The target is gluconokinase, with this sequence: MSKGKSFILMGVSSTGKTSVGTAVAQRLGIKLIDGDDLHPRANIIKMGEGHPLNDEDRAPWLERIRDAAFSLERKSEVGIIVCSALKKNTVI

The starting binder is a 65-residue minibinder: SPNYTLFKLSDDPEENKKIMKESFDNIKSYLEKVFDSDVDYNVSITDKQLDEFLKSGISSFLLNQ

Modelled complex:
Amino acid sequence: MSKGKSFILMGVSSTGKTSVGTAVAQRLGIKLIDGDDLHPRANIIKMGEGHPLNDEDRAPWLERIRDAAFSLERKSEVGIIVCSALKKNTVI
Amino acid sequence: SPNYTLFKLSDDPEENKKIMKESFDNIKSYLEKVFDSDVDYNVSITDKQLDEFLKSGISSFLLNQ
């Protein structure tokens, strides 16, 4: 049975999630994955133009977040995944 | 899937400090319980340390906007 597990820290950019997640991962000797790096190219372009993402834009990104969590699980690793929440009701 | 634990932050800095402290404790407990980690965690996350982390993150956030 796999011992790997992801701990997802979700919040808007102003919460300090990346800085705290990095410090926690460093202190505990586990991986940090920046989930915002997992956006498809189209999302990166759209956000760079100052446009908000909709639910259809987020769906493939959230799938990549789940894939990262699965990878940690299969490798029997523990990691923190930080990602930006755009709505309080976002579901992974 | 039960393969992850989710910590949702809000726009309330004091609530977020509590959640971040909880995330540290939860992860530490998992490492100790499941991986039989013998790593000596000589540091606990105090409110002062959390304030320092948040100051660092705020600065990094401003630079990366």

The binder lays a strand alongside the target's strand from Ser6 to Met10. Its helices cover the target helix bearing Val20, Ala23, Arg27 and Leu28, and reach toward the target's Lys3 and Val78. Every structure and binding effect here is computed, not measured. Each candidate is made from the reference, the best design so far, and compared with it.

## Leucine 31

Is L31V tolerated without loss of predicted affinity? No, affinity is expected to fall. Leu31, in the binder's first helix, rests against the target's Leu28, Ile30 and Val78. Valine is also hydrophobic but a carbon shorter, and only grazes them. This patch appears to need reach as well as greasiness.

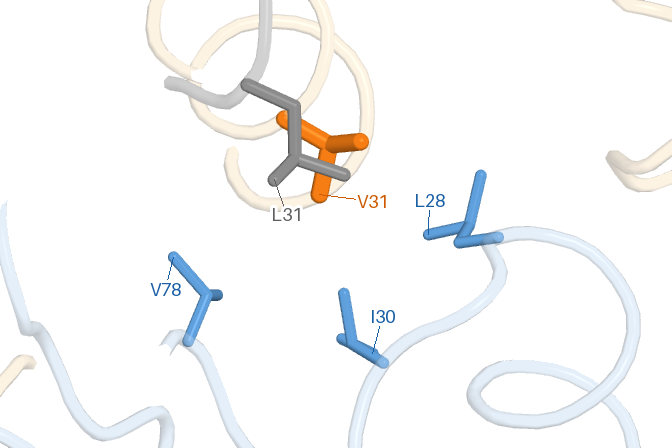
L31V beside the target's Leu28, Ile30 and Val78, with the old side chain gray, the new one orange and target residues blue. Each close-up shows one of several predicted models, with close polar atoms joined by dashes; the text counts only contacts that most of the models share.

## Tyrosine 30

Up, down or flat: where does Y30I send predicted binding? Down, and far. On the same binder helix, Tyr30 lies against the target's Lys5, Phe7 and Val78 and hydrogen-bonds to the backbone of its Lys3. Isoleucine has neither ring nor hydroxyl, and either loss could matter. The candidate cannot be placed reliably, so its contacts are unknown.

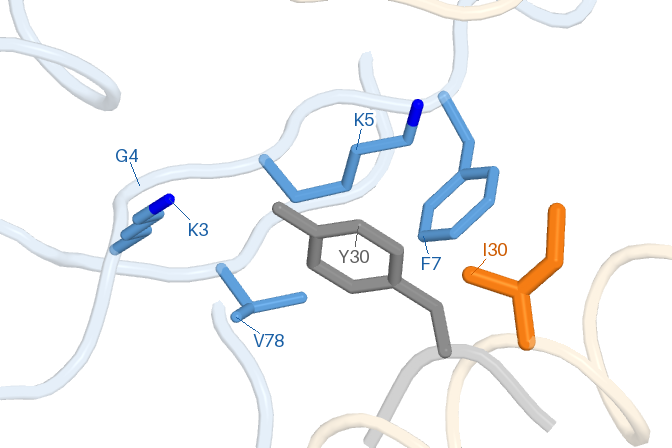
Y30I with the target's Lys3, Gly4, Lys5, Phe7 and Val78.

## Valine 34

What consequence does V34H have for modelled binding? It becomes stronger. Val34, at the end of the binder's first helix, simply touches the target's Lys3. Histidine keeps that contact, and its backbone now hydrogen-bonds to the lysine. A more polar residue may suit this edge of the site. V34H enters the reference.

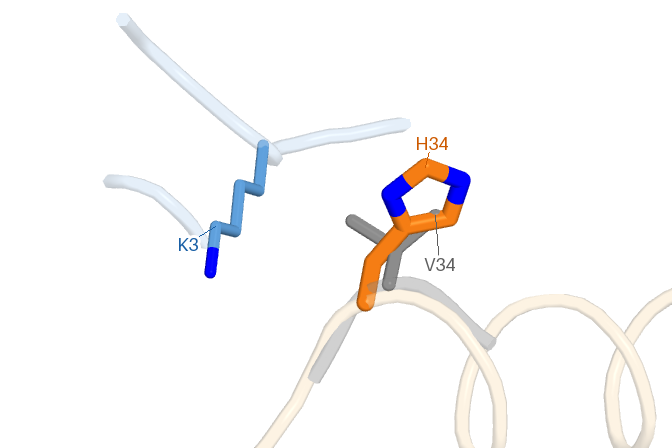
V34H next to the target's Lys3.

## Position 31 again

Is the L31N candidate predicted to bind worse? Yes, much worse. Where the binder's leucine meets the target's Leu28, Ile30 and Val78, asparagine just brushes Leu28 and Val78. The binder's Ile27 also loses the target's Ile80. As with valine, the patch is left poorly filled, and a polar amide among hydrocarbons probably adds to the cost.

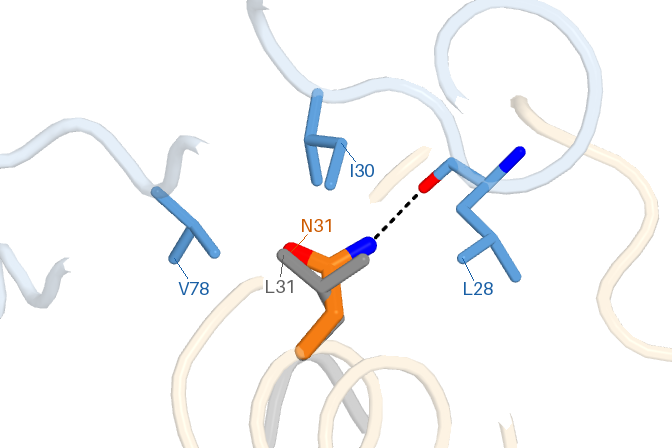
L31N with the target's Leu28, Ile30 and Val78.

## Leucine 6

Can the binder take L6I without losing predicted affinity? Yes, with affinity about unchanged. Leu6, on the binder's strand, lies against the target's Ile8 and Met10. Isoleucine keeps both and adds the target's Ile92, while the binder's Tyr30 settles against the target's Lys3. The extra contacts bring no clear benefit, and leucine stays.

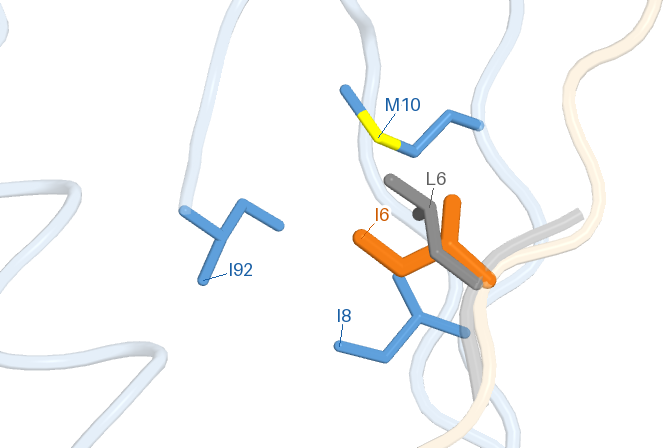
L6I with the target's Ile8, Met10 and Ile92.

## Lysine 8

Does K8R move computed binding up, move it down or leave it flat? Flat. Lys8, on the binder's strand, hydrogen-bonds to the backbone of the target's Lys88 and Thr90. Arginine, another long, positive hydrogen-bond donor, does the same, which probably explains the tie. The reference keeps lysine.

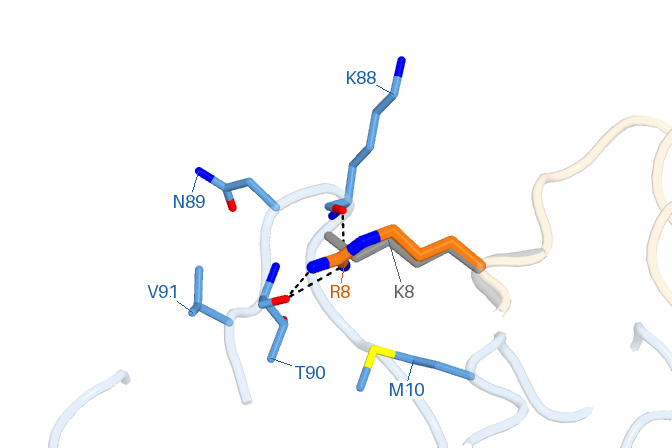
K8R with the target's Met10, Lys88, Asn89, Thr90 and Val91.

## Asparagine 16 and aspartate 38

What does N16K/D38K do to predicted binding? It strengthens it. Asn16, in the binder's first helix, hardly reaches the target's Thr15, whereas the longer lysine lies against it and hydrogen-bonds to its backbone. Binder position 38, in a loop, has no lasting target contact before or after.

Nearby, the binder's Asp11 gains hydrogen bonds to the target's Ser14 and Thr15, and the binder's Leu9 trades the target's Met10 for Val20. The binder's Asn3 and Lys8 also give up contacts. The new bonds suggest an explanation, but neither swap is tested alone, and the change in charge could contribute. Both enter the reference.

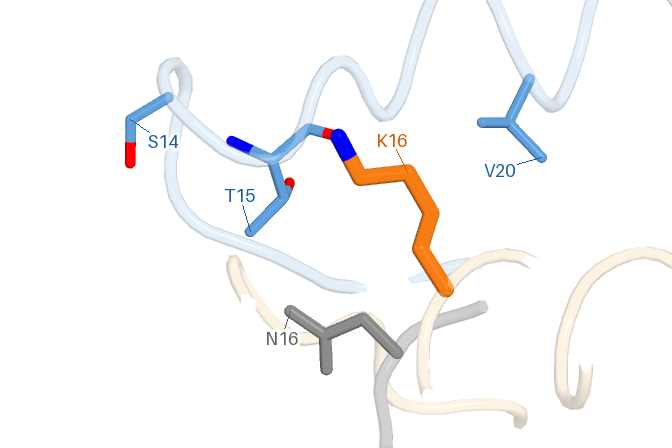
N16K with the target's Ser14, Thr15 and Val20.

## Position 6 again

Should we expect the L6T candidate to bind worse? No, about equally. Threonine, though smaller and more polar than the binder's leucine, still meets the target's Ile8 and Met10, and a few contacts shift elsewhere. Like isoleucine, it is branched near the backbone, a shape that suits strands. This position seems forgiving, and the reference stands.

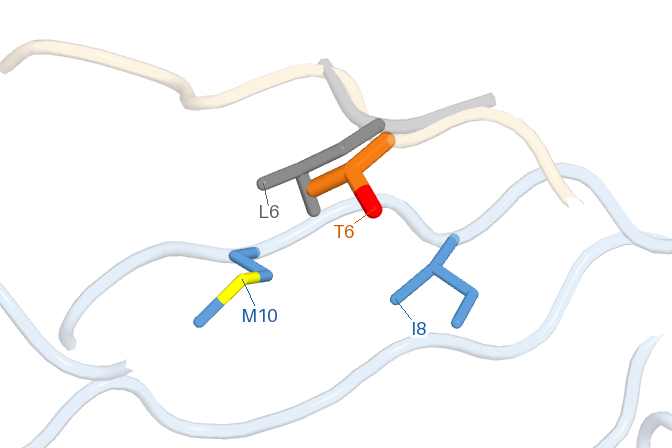
L6T with the target's Ile8 and Met10.

## Tyrosine 4 and lysine 16

Does predicted affinity hold up under Y4N/K16R? No, it drops. Tyr4, on the binder's strand, covers the target's Ser6, Ile8 and Ile92. Asparagine keeps a hydrogen bond to the Ile92 backbone but no longer packs against that residue. At binder position 16, arginine touches the target's Thr15 without lysine's hydrogen bond. The binder's Pro2 also leaves the target's Arg66, Ala69 and Phe70. Either swap could be responsible, and neither is kept.

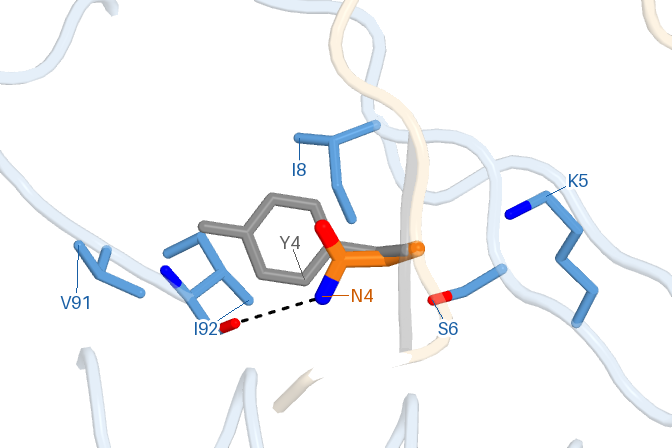
Y4N with the target's Lys5, Ser6, Ile8, Val91 and Ile92.

## Valine 43 and isoleucine 45

Up, down or flat for modelled binding with V43Y/I45Q? Down. In this binder loop, Val43 leans on the target's Arg27 and Ile45 skims it. Neither tyrosine nor glutamine holds a target contact, and the binder's strand and Asp11 lose contacts too. Compact hydrophobic side chains may fit better here, though the pair leaves each swap's share unresolved.

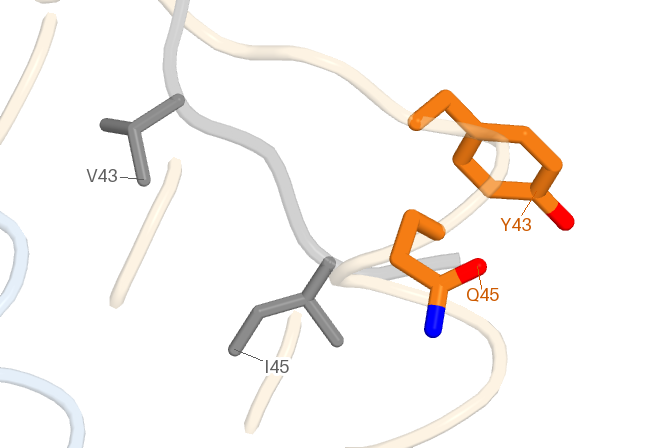
V43Y/I45Q, with the old binder overlaid on the new pose and no target residue near enough to draw.

## Isoleucine 58

How is I58L predicted to affect binding? Binding becomes stronger. Ile58, in the binder's third helix, touches the target's Ser19, Thr22 and Ala23, and leucine keeps only the last two. Elsewhere the binder's Phe35 gains the target's Ser2, while its His34 stops packing against the target's Lys3. These contacts do not explain the gain, though leucine's greater ease in a helix may help. I58L joins the reference.

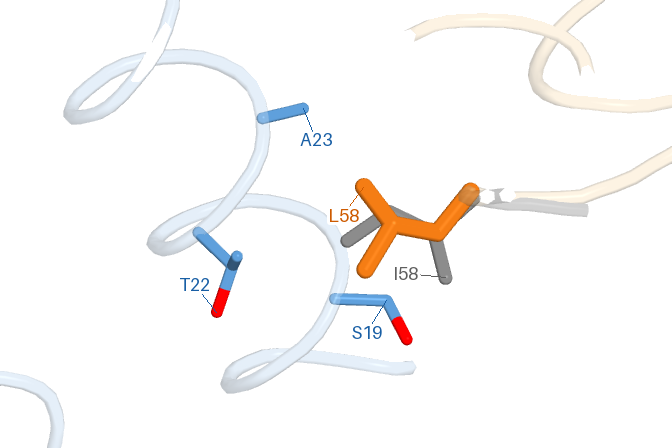
I58L with the target's Ser19, Thr22 and Ala23.

## Tyrosine 41

Is the Y41E candidate expected to bind worse? No, about the same. The binder's loop residue Tyr41 touches the target's Leu28 in the starting design, but has no stable target contact in this reference. Glutamate has none either, which is probably why so drastic a change in chemistry matters so little. Tyrosine stays.

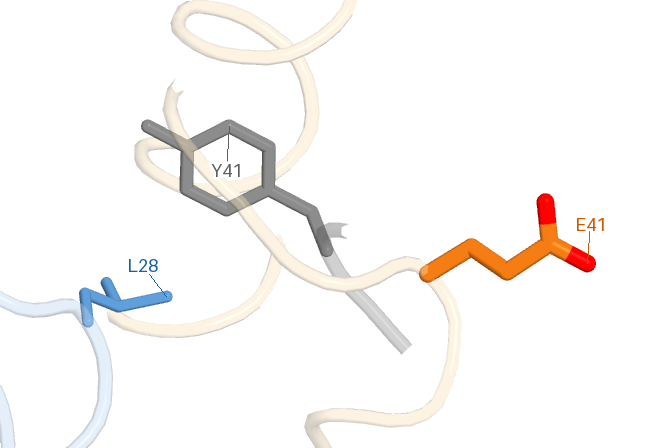
Y41E near the target's Leu28.

## Phenylalanine 7

Is F7R tolerated with predicted affinity intact? No, the expected loss is large. Phe7 sits in the binder's strand, pairing backbone to backbone with the target's Ile8 and Met10 and packing against its Leu9. Arginine gives no trustworthy model of the complex. A charge in this hydrophobic setting plausibly upsets the strand pairing, although we cannot see how.

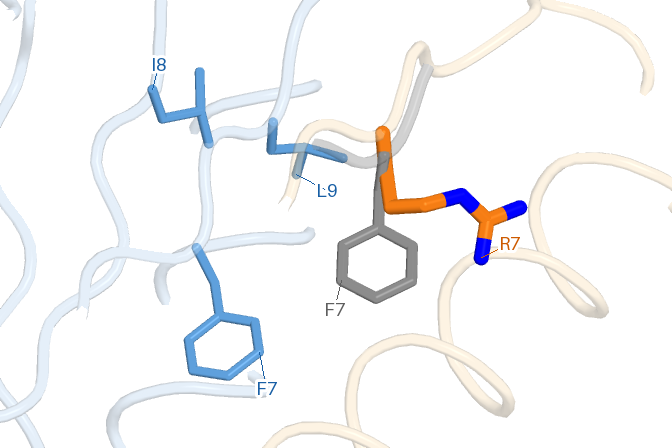
F7R with the target's Phe7, Ile8 and Leu9.

## Position 43 again

Does predicted binding go up, go down or stay flat with V43Q? Down. The binder's valine rests on the target's Arg27, while glutamine only skirts Arg27 and Leu28. The binder's His34 renews its hold on the target's Lys3, but its Phe35 loses the target's Ser2. Glutamine and the earlier tyrosine are both larger and more polar than valine, and both give up the Arg27 packing, so a small hydrophobe seems preferable.

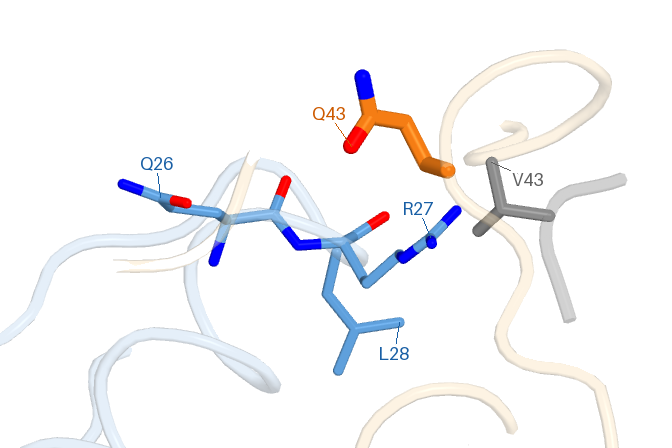
V43Q with the target's Gln26, Arg27 and Leu28, and the old binder overlaid on the new pose.

## Serine 44 and phenylalanine 53

What follows from S44W/F53T for computed binding? It becomes much weaker. Binder loop position 44 hydrogen-bonds to the target's Arg27 through its backbone, whether it is serine or tryptophan. Phe53, in the binder's second helix, covers the target's Ser19, Val20 and Ala23, while threonine scarcely reaches Ser19 and Ala23. The binder's Asp11 and Lys16 lose contacts as well. The missing ring is a plausible cause, but the bulky tryptophan cannot be ruled out.

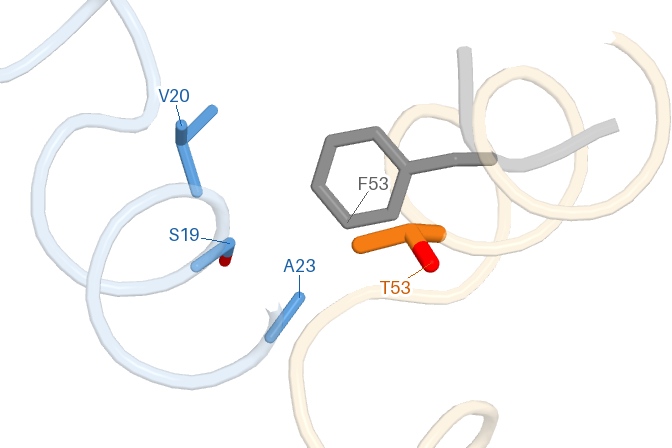
F53T with the target's Ser19, Val20 and Ala23.

## Phenylalanine 35

Is the F35S candidate predicted to bind worse? Yes, worse. From the loop after the binder's first helix, Phe35 spans the target's Ser2, Lys3, Ser76 and Val78. Serine holds on to none of them, presumably because it is too small. A new hydrogen bond from the binder's Asn3 to the target's Lys5 does not make up the difference.

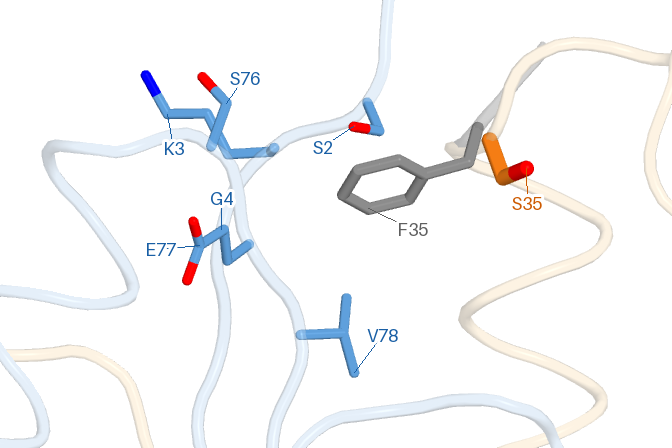
F35S with the target's Ser2, Lys3, Gly4, Ser76, Glu77 and Val78.

## What the target wants

The best design carries N16K/V34H/D38K/I58L. It is predicted to bind far better than the starting design, and its interface is modelled with confidence.

Its sequence is: SPNYTLFKLSDDPEEKKKIMKESFDNIKSYLEKHFDSKVDYNVSITDKQLDEFLKSGLSSFLLNQ

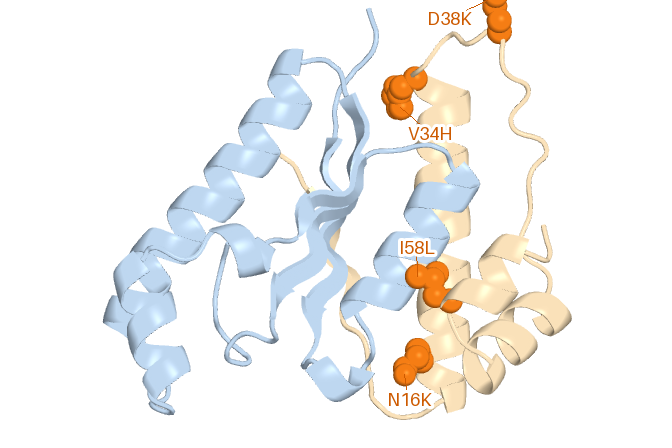
The final complex, with the target pale blue, the binder pale orange and side chains that differ from the start as orange spheres.

The predictions favor a binder strand paired with the target's Ser6 to Met10, with hydrophobic Phe7 in it. They favor the binder's Tyr30 for its ring and hydroxyl, Leu31 to reach the target's Leu28, Ile30 and Val78, and a broad Phe35 beside them. Along the target's helix, they favor compact Val43 against Arg27 and leucine at binder position 58 against Thr22 and Ala23. Histidine is preferred to valine at binder position 34, near the target's Lys3.

Support for the binder's Tyr4, Phe53 and Lys16, which hydrogen-bonds to the target's Thr15, comes only from paired swaps, as does that for Lys38. Binder positions 6, 8 and 41 accept the alternatives tried. The predictions argue against a charge at binder position 7, smaller side chains at 30, 31 and 35, and larger polar ones at 43.